Designing a Binder for a DUF771 Domain-Containing Protein

Target sequence: MIELLNLDVLNNIIDSRILMNSPQNKEDELTAWWDIEDLKRECKKGNQWCIDMLNYPPFKNELTKLKIVYYPKHNREGYSMVAKQMKQWLIENHSIIRESASIFRTS

Starting minibinder: MSEELKREIRKTFDSIRKQMRSEIREILREIDDALRIYEKLAKKNKDKAAEKMIKELQKLKFEFPESFVENMRELDKIEKAALS

Predicted complex (target, then binder):
């Protein structure tokens, strides 16, 4: 008995179709920018913590120079971040962010 | 390398980092305290020396965090090399 379609091949086709139509994948592919709410979700921290981190001078200087974060010029403007690069920066700098937190959380 | 030596290395660097965090917090607090004093003097007397002092202290308040991050990154590199 010869099977014309391997079950593994068929499951891979089905899984690929589910993956391409997944709301999570579509959202990730379409999301090029983070706002402050995205940063809060990624860091699992409150609004002020994230703002304090972004404005901590060593981080602000680095994130601006790398063109990862665009800082508001007016109080009513929001923060804008290049999503993939900001996520990578958070991963690469997790240690120094953690160690700096007791310093940048002055308010 | 023994696990005991690795634990002592990690303890050493954690202690150094803890001390550095304590010191920079104290320095920044002292700068803020001084800024409050000089800001009052500049308003009261329109004192040019007090205004200059405010500018210098604000510069230091920016520069100390920069040094701290640089030093912490260097400590991390040294610790990683010691543990390898």
């Amino acid at each position: 008995m010869i099977e014309l379609l391997n079950l593994d091949v068929l499951n891979n086709i089905i899984d690929s179709r589910i993956l391409m139509n997944s709301p999570q994948n579509k959202e990730d592919e379409l999301t090029a920018w983070w706002d402050i709410e995205d940063l809060k979700r990624e860091c699992k921290k409150g609004n002020q913590w994230c703002i304090d981190m972004l404005n901590y001078p060593p981080f602000k200087n680095e994130l601006t120079k790398l063109k990862i974060v665009y800082y508001p010029k007016h109080n009513r403007e929001g923060y804008s971040m290049v999503a993939k690069q900001m996520k990578q920066w958070l991963i690469e700098n997790h240690s120094i962010i953690r160690e700096s937190a007791s310093i940048f959380r002055t308010s | 390398m023994s696990e005991e030596l690795k634990r002592e290395i990690r303890k050493t660097f954690d202690s150094i980092r803890k001390q550095m965090r304590s010191e920079i917090r104290e320095i920044l607090r002292e700068i803020d305290d001084a800024l409050r004093i000089y800001e009052k003097l500049a308003k009261k007397n329109k004192d040019k020396a007090a205004e200059k002092m405010i500018k210098e202290l604000q510069k230091l308040k920016f520069e100390f965090p920069e040094s701290f991050v640089e030093n912490m990154r260097e400590l991390d590199k040294i610790e990683k090399a010691a543990l390898s």

The structures here are computer models, so every effect on binding is a prediction rather than a measurement.

1. Problem: Is D76H predicted to favour binding or disfavour it? Solution: Neither, it seems. The starting binder has no reliable placement on the target, and histidine in its second helix only grazes target S95. The starting design remains the running best.

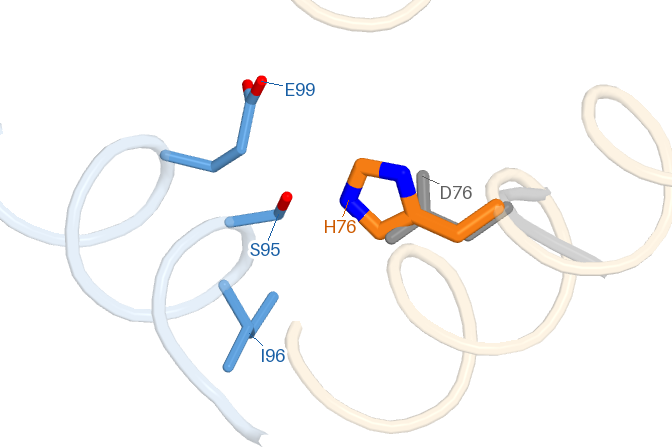
D76H near target S95, I96 and E99, with the old side chain gray, the new one orange and target residues blue. Here and below, any dashes link polar atoms that lie close in one sampled model; the description keeps to bonds found in a majority of the models.

2. Problem: Does M72L loosen the binder's modelled hold? Solution: No, the hold becomes firmer. The binder now settles into place, with L72 in helix 2 against target I96 and E99. Leucine, branched and less flexible than methionine, probably fits this patch more snugly. M72L is kept.

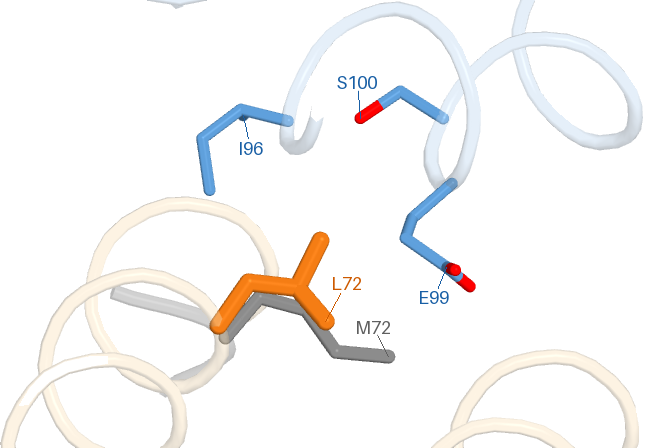
M72L beside target I96, E99 and S100.

3. Problem: Would R21K/R25M/P65V give a better predicted binder? Solution: No, a far worse one. In helix 1, R21 forms a salt bridge with target E99 and R25 lies against target I103; in helix 2, P65 meets target Y56 and P58. Changing them together leaves no dependable docking, with no single mutation identifiable as the cause.

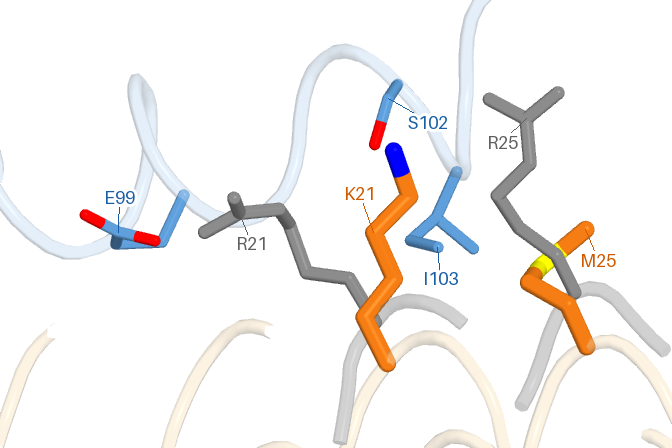
R21K/R25M overlaid on the earlier pose, with target E99, S102 and I103.

4. Problem: Does R25Y/V69I/D76F improve computed affinity? Solution: No, it drops sharply. The candidate loses its defined position. V69 nestles among target Y56, P58 and I96, where isoleucine may be crowded, but the aromatic rings replacing R25 by target I103 and D76 by target S95 could equally be responsible.

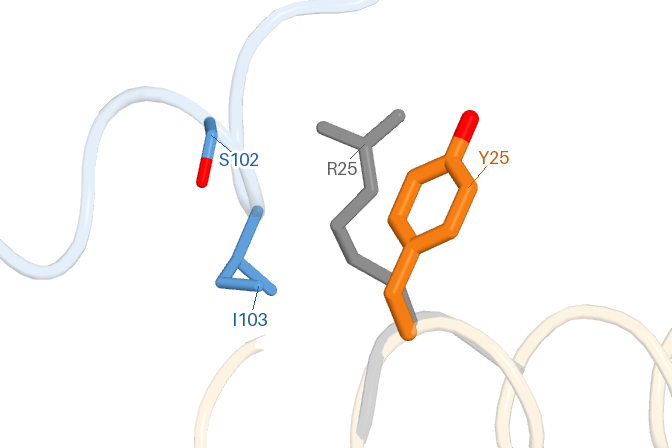
R25Y overlaid on the earlier pose, with target S102 and I103.

5. Problem: Is K46G/P65L expected to bind better or worse than the running best? Solution: Better. L65 retains proline's contacts with target Y56 and P58 and also reaches target P57, plausibly covering more nonpolar surface. Binder F62 gains contact with target N61 and binder D76 hydrogen-bonds to target S95, while binder F68 leaves target S100. Loop position 46 stays off the target, making P65L the likelier contributor, though it is not isolated. Both are kept.

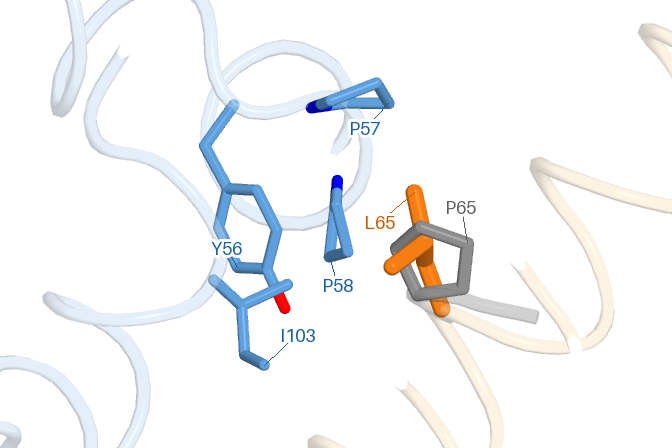
P65L beside target Y56, P57, P58 and I103.

6. Problem: Is L28F/L72G a gain or a loss for modelled binding? Solution: Seemingly a heavy loss. The binder's placement becomes uncertain. Glycine removes the side chain resting against target I96 and E99 and tends to destabilise helices. That is a likely cause, although enlarging L28, which only brushes target I103, may contribute.

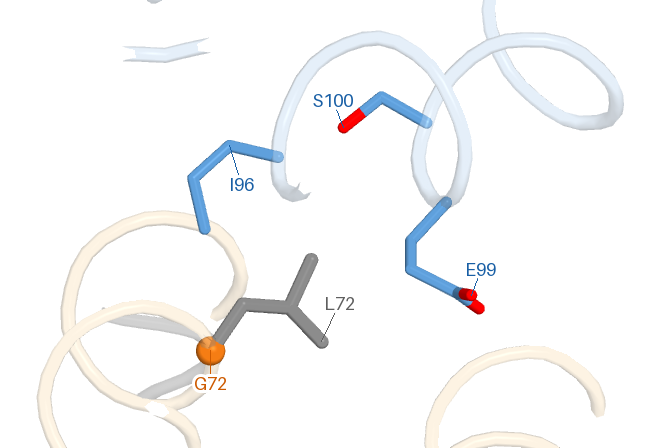
L72G overlaid on the earlier pose, with target I96, E99 and S100.

7. Problem: Do the predictions favour R17Y/F62N/K77R? Solution: They strongly disfavour it. R17 in helix 1 touches target E99, F62 in helix 2 touches target P57 and N61, and K77 has no lasting contact. The candidate finds no convincing arrangement, and these contacts do not reveal why.

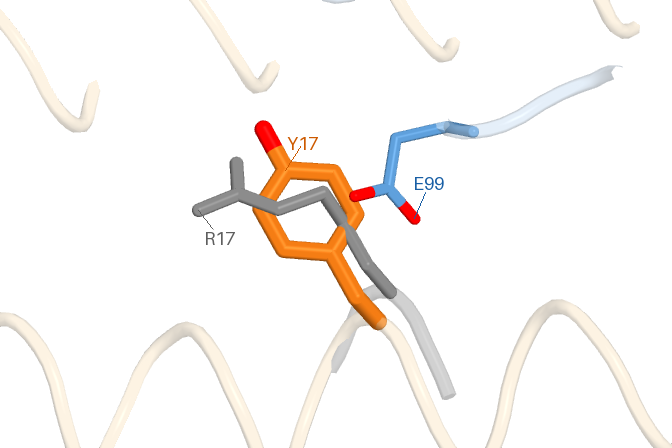
R17Y overlaid on the earlier pose, with target E99.

8. Problem: Does F62N/E70A weaken the predicted grip? Solution: No, it tightens. N62 still touches target P57 but gives up target N61, and position 70 makes no persistent contact before or after. The contacts do not explain the gain, but they show that a small polar residue can serve at binder position 62. Both mutations carry forward.

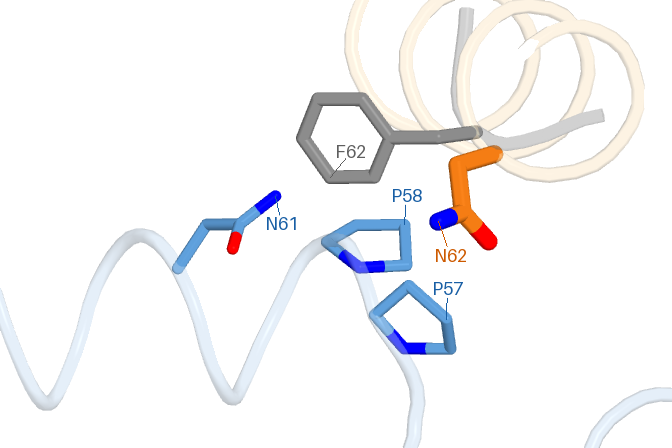
F62N beside target P57, P58 and N61.

9. Problem: Would R17Y/L28D be expected to make a better binder? Solution: No, a much worse one. No trustworthy docking remains. Tyrosine removes a positive charge beside target E99, while aspartate puts a negative one where L28 skims the nonpolar target I103. This candidate alone cannot separate the effects.

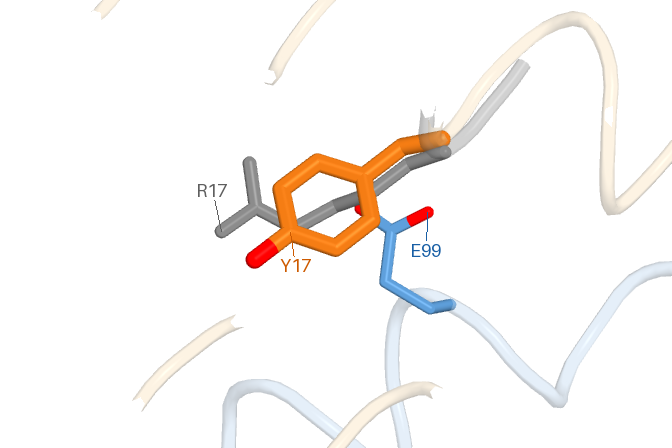
R17Y overlaid on the earlier pose, with target E99.

10. Problem: Does R25E/V69T raise predicted affinity? Solution: No, it falls steeply. The binder no longer settles on the target. R25 hydrogen-bonds to target S102 and leans on I103; glutamate shortens it and reverses its charge. Threonine brings a hydroxyl among target Y56, P58 and I96, which probably prefer valine's hydrocarbon. Either could account for the loss.

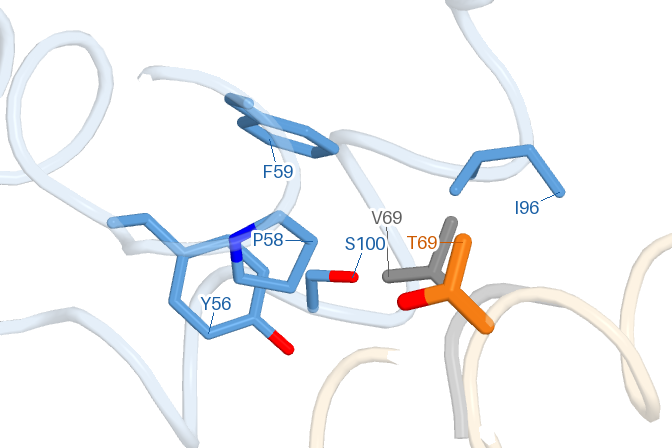
V69T overlaid on the earlier pose, with target Y56, P58, F59, I96 and S100.

11. Problem: Does R25K/E26A/F64H leave modelled binding better or worse? Solution: Better. K25 preserves the hydrogen bond to target S102 and the contact with I103, and now also lies against S102. Lysine's long stem and positive tip seem to suit this spot. Binder positions 26 and 64 have no sustained target contact but may share the credit. All are kept.

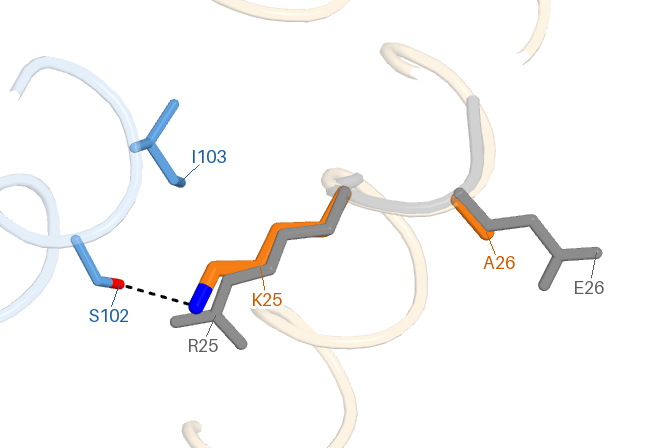
R25K/E26A with target S102 and I103.

12. Problem: Is R17H/N62Q/F68H a predicted gain or loss? Solution: Seemingly a loss. H17, Q62 and H68 still meet target E99, P57 and I103, respectively, but binder V69 loses target I96. Histidine may be a poorer partner than phenylalanine for the greasy I103, though the other mutations could matter too.

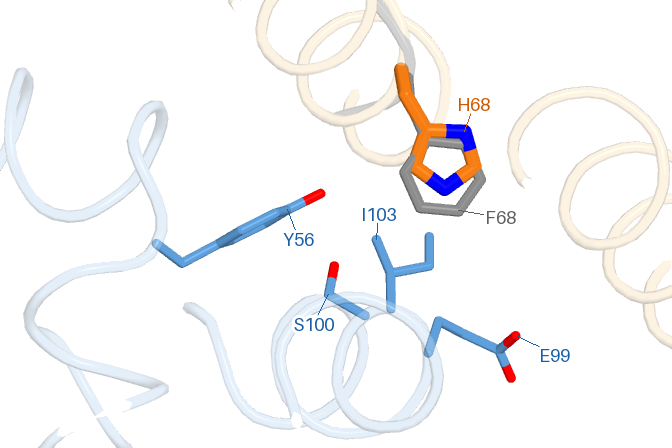
F68H beside target Y56, E99, S100 and I103.

13. Problem: Does R17Y/A34D favour or disfavour computed binding? Solution: Neither, apparently, so the running best stands. Y17 touches target E99 as arginine does, and position 34 stays clear of the target. Binder V69 trades target I96 for F59, binder F68 gains target S100, binder D76 loses its hydrogen bond, and binder D14 approaches the like-charged target E99. Tolerance of R17Y here casts suspicion on K77R and L28D in candidates 7 and 9, although their backgrounds differ.

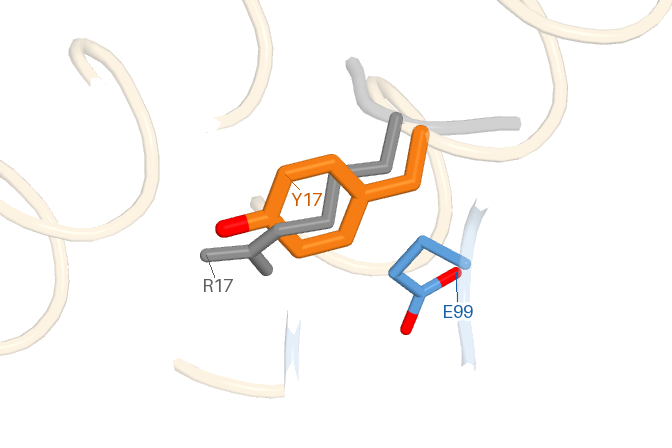
R17Y beside target E99.

14. Problem: Does F68K/D76M reduce the expected hold? Solution: Yes, greatly. K68 still reaches target I103 but brings a charge to it. M76 rests against target S95 and I96 without aspartate's hydrogen bond. Binder K25 also loses its bond to target S102, and binder V69 and L72 both leave target I96, suggesting that the pair disturbs the whole fit.

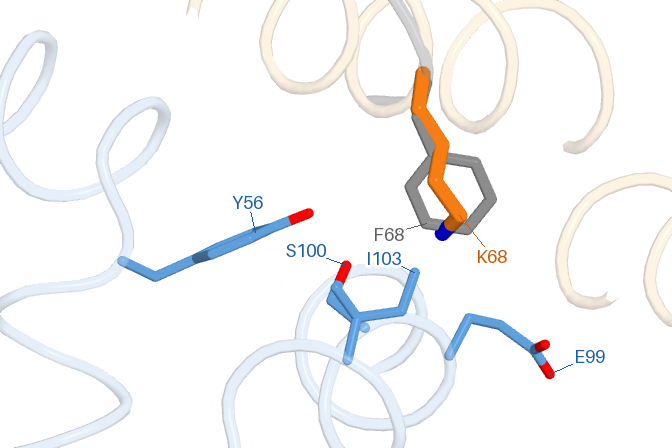
F68K beside target Y56, E99, S100 and I103.

15. Problem: Would E66M/L72V yield a better binder in the models? Solution: Yes, a better one. M66 in helix 2 stays against target P58 but gives up glutamate's hydrogen bond to target N61. V72 retains target I96 and E99, while binder R73 loses contact with I96. Methionine may suit the nonpolar proline ring, but the contacts do not settle the reason. Both mutations are adopted.

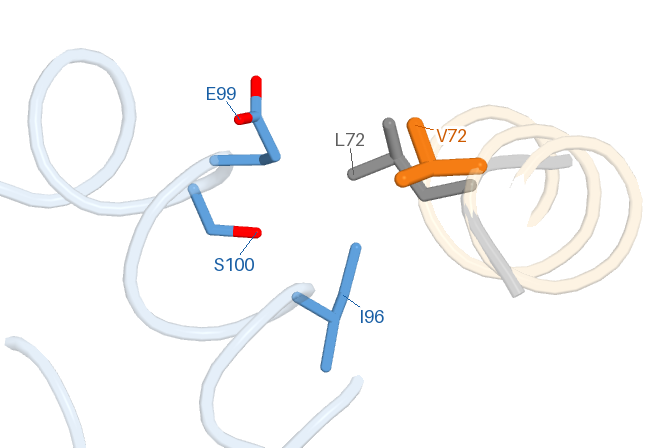
L72V beside target I96, E99 and S100.

16. Problem: Does R21Y/K25T/M66N improve modelled affinity? Solution: No, it plunges. The candidate has no credible placement. Tyrosine cannot make R21's salt bridge to target E99, threonine may be too short to replace K25 at target S102 and I103, and asparagine offers target P58 less nonpolar surface. Any of these may contribute.

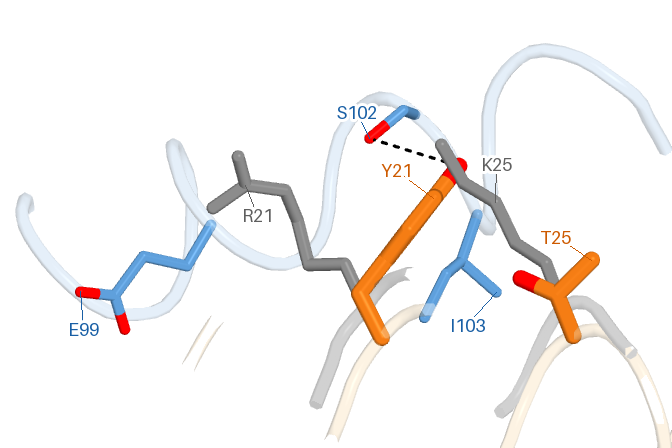
R21Y/K25T with target E99, S102 and I103.

17. Problem: Is L65V predicted to bind better or worse than the running best? Solution: Worse. Valine touches target Y56, P57 and P58 just as leucine does, so no lost partner explains the decline. It may cover them less fully, and it is less favourable in a helix. L65 stays.

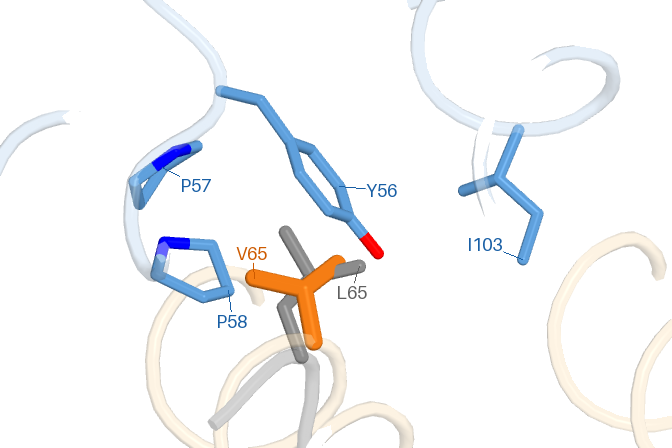
L65V beside target Y56, P57, P58 and I103.

The overall best is candidate 15, which has a confidently modelled interface and is predicted to bind far better than the starting design.

Final sequence: MSEELKREIRKTFDSIRKQMRSEIKAILREIDDALRIYEKLAKKNGDKAAEKMIKELQKLKNEHLMSFVANVRELDKIEKAALS

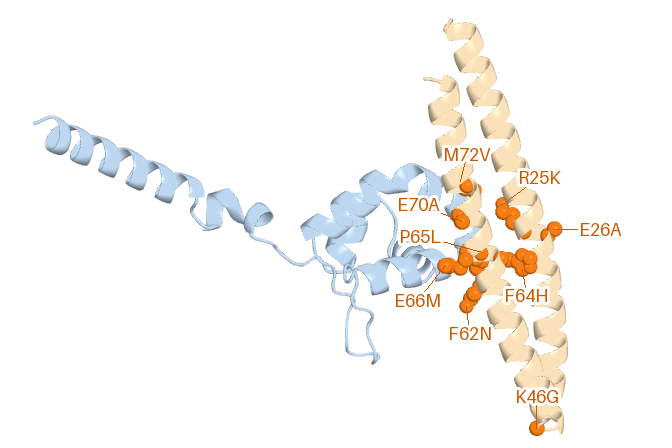
The final complex, with the target pale blue, the binder pale orange and side chains that differ from the start as orange spheres.

The predictions favour a nonpolar face on binder helix 2: leucine at 65 against target Y56, P57 and P58, methionine at 66 against P58, phenylalanine at 68 against I103, valine at 69 among Y56, P58 and I96, and valine or leucine at 72 against I96 and E99. Binder I24 adds cover for target I103.

Around that face, the favoured design places polar side chains. Binder R21 forms a salt bridge with target E99, binder K25 hydrogen-bonds to target S102, binder R73 pairs with target E62 and hydrogen-bonds to target N93, and binder D76 hydrogen-bonds to target S95. Binder positions 17 and 62 appear more forgiving.

The models argue against valine at binder position 65 and, more tentatively because those mutations come in groups, against glycine at 72, aspartate at 28, polar residues at 68 or 69, replacing R21, or losing the long, positive side chain at 25.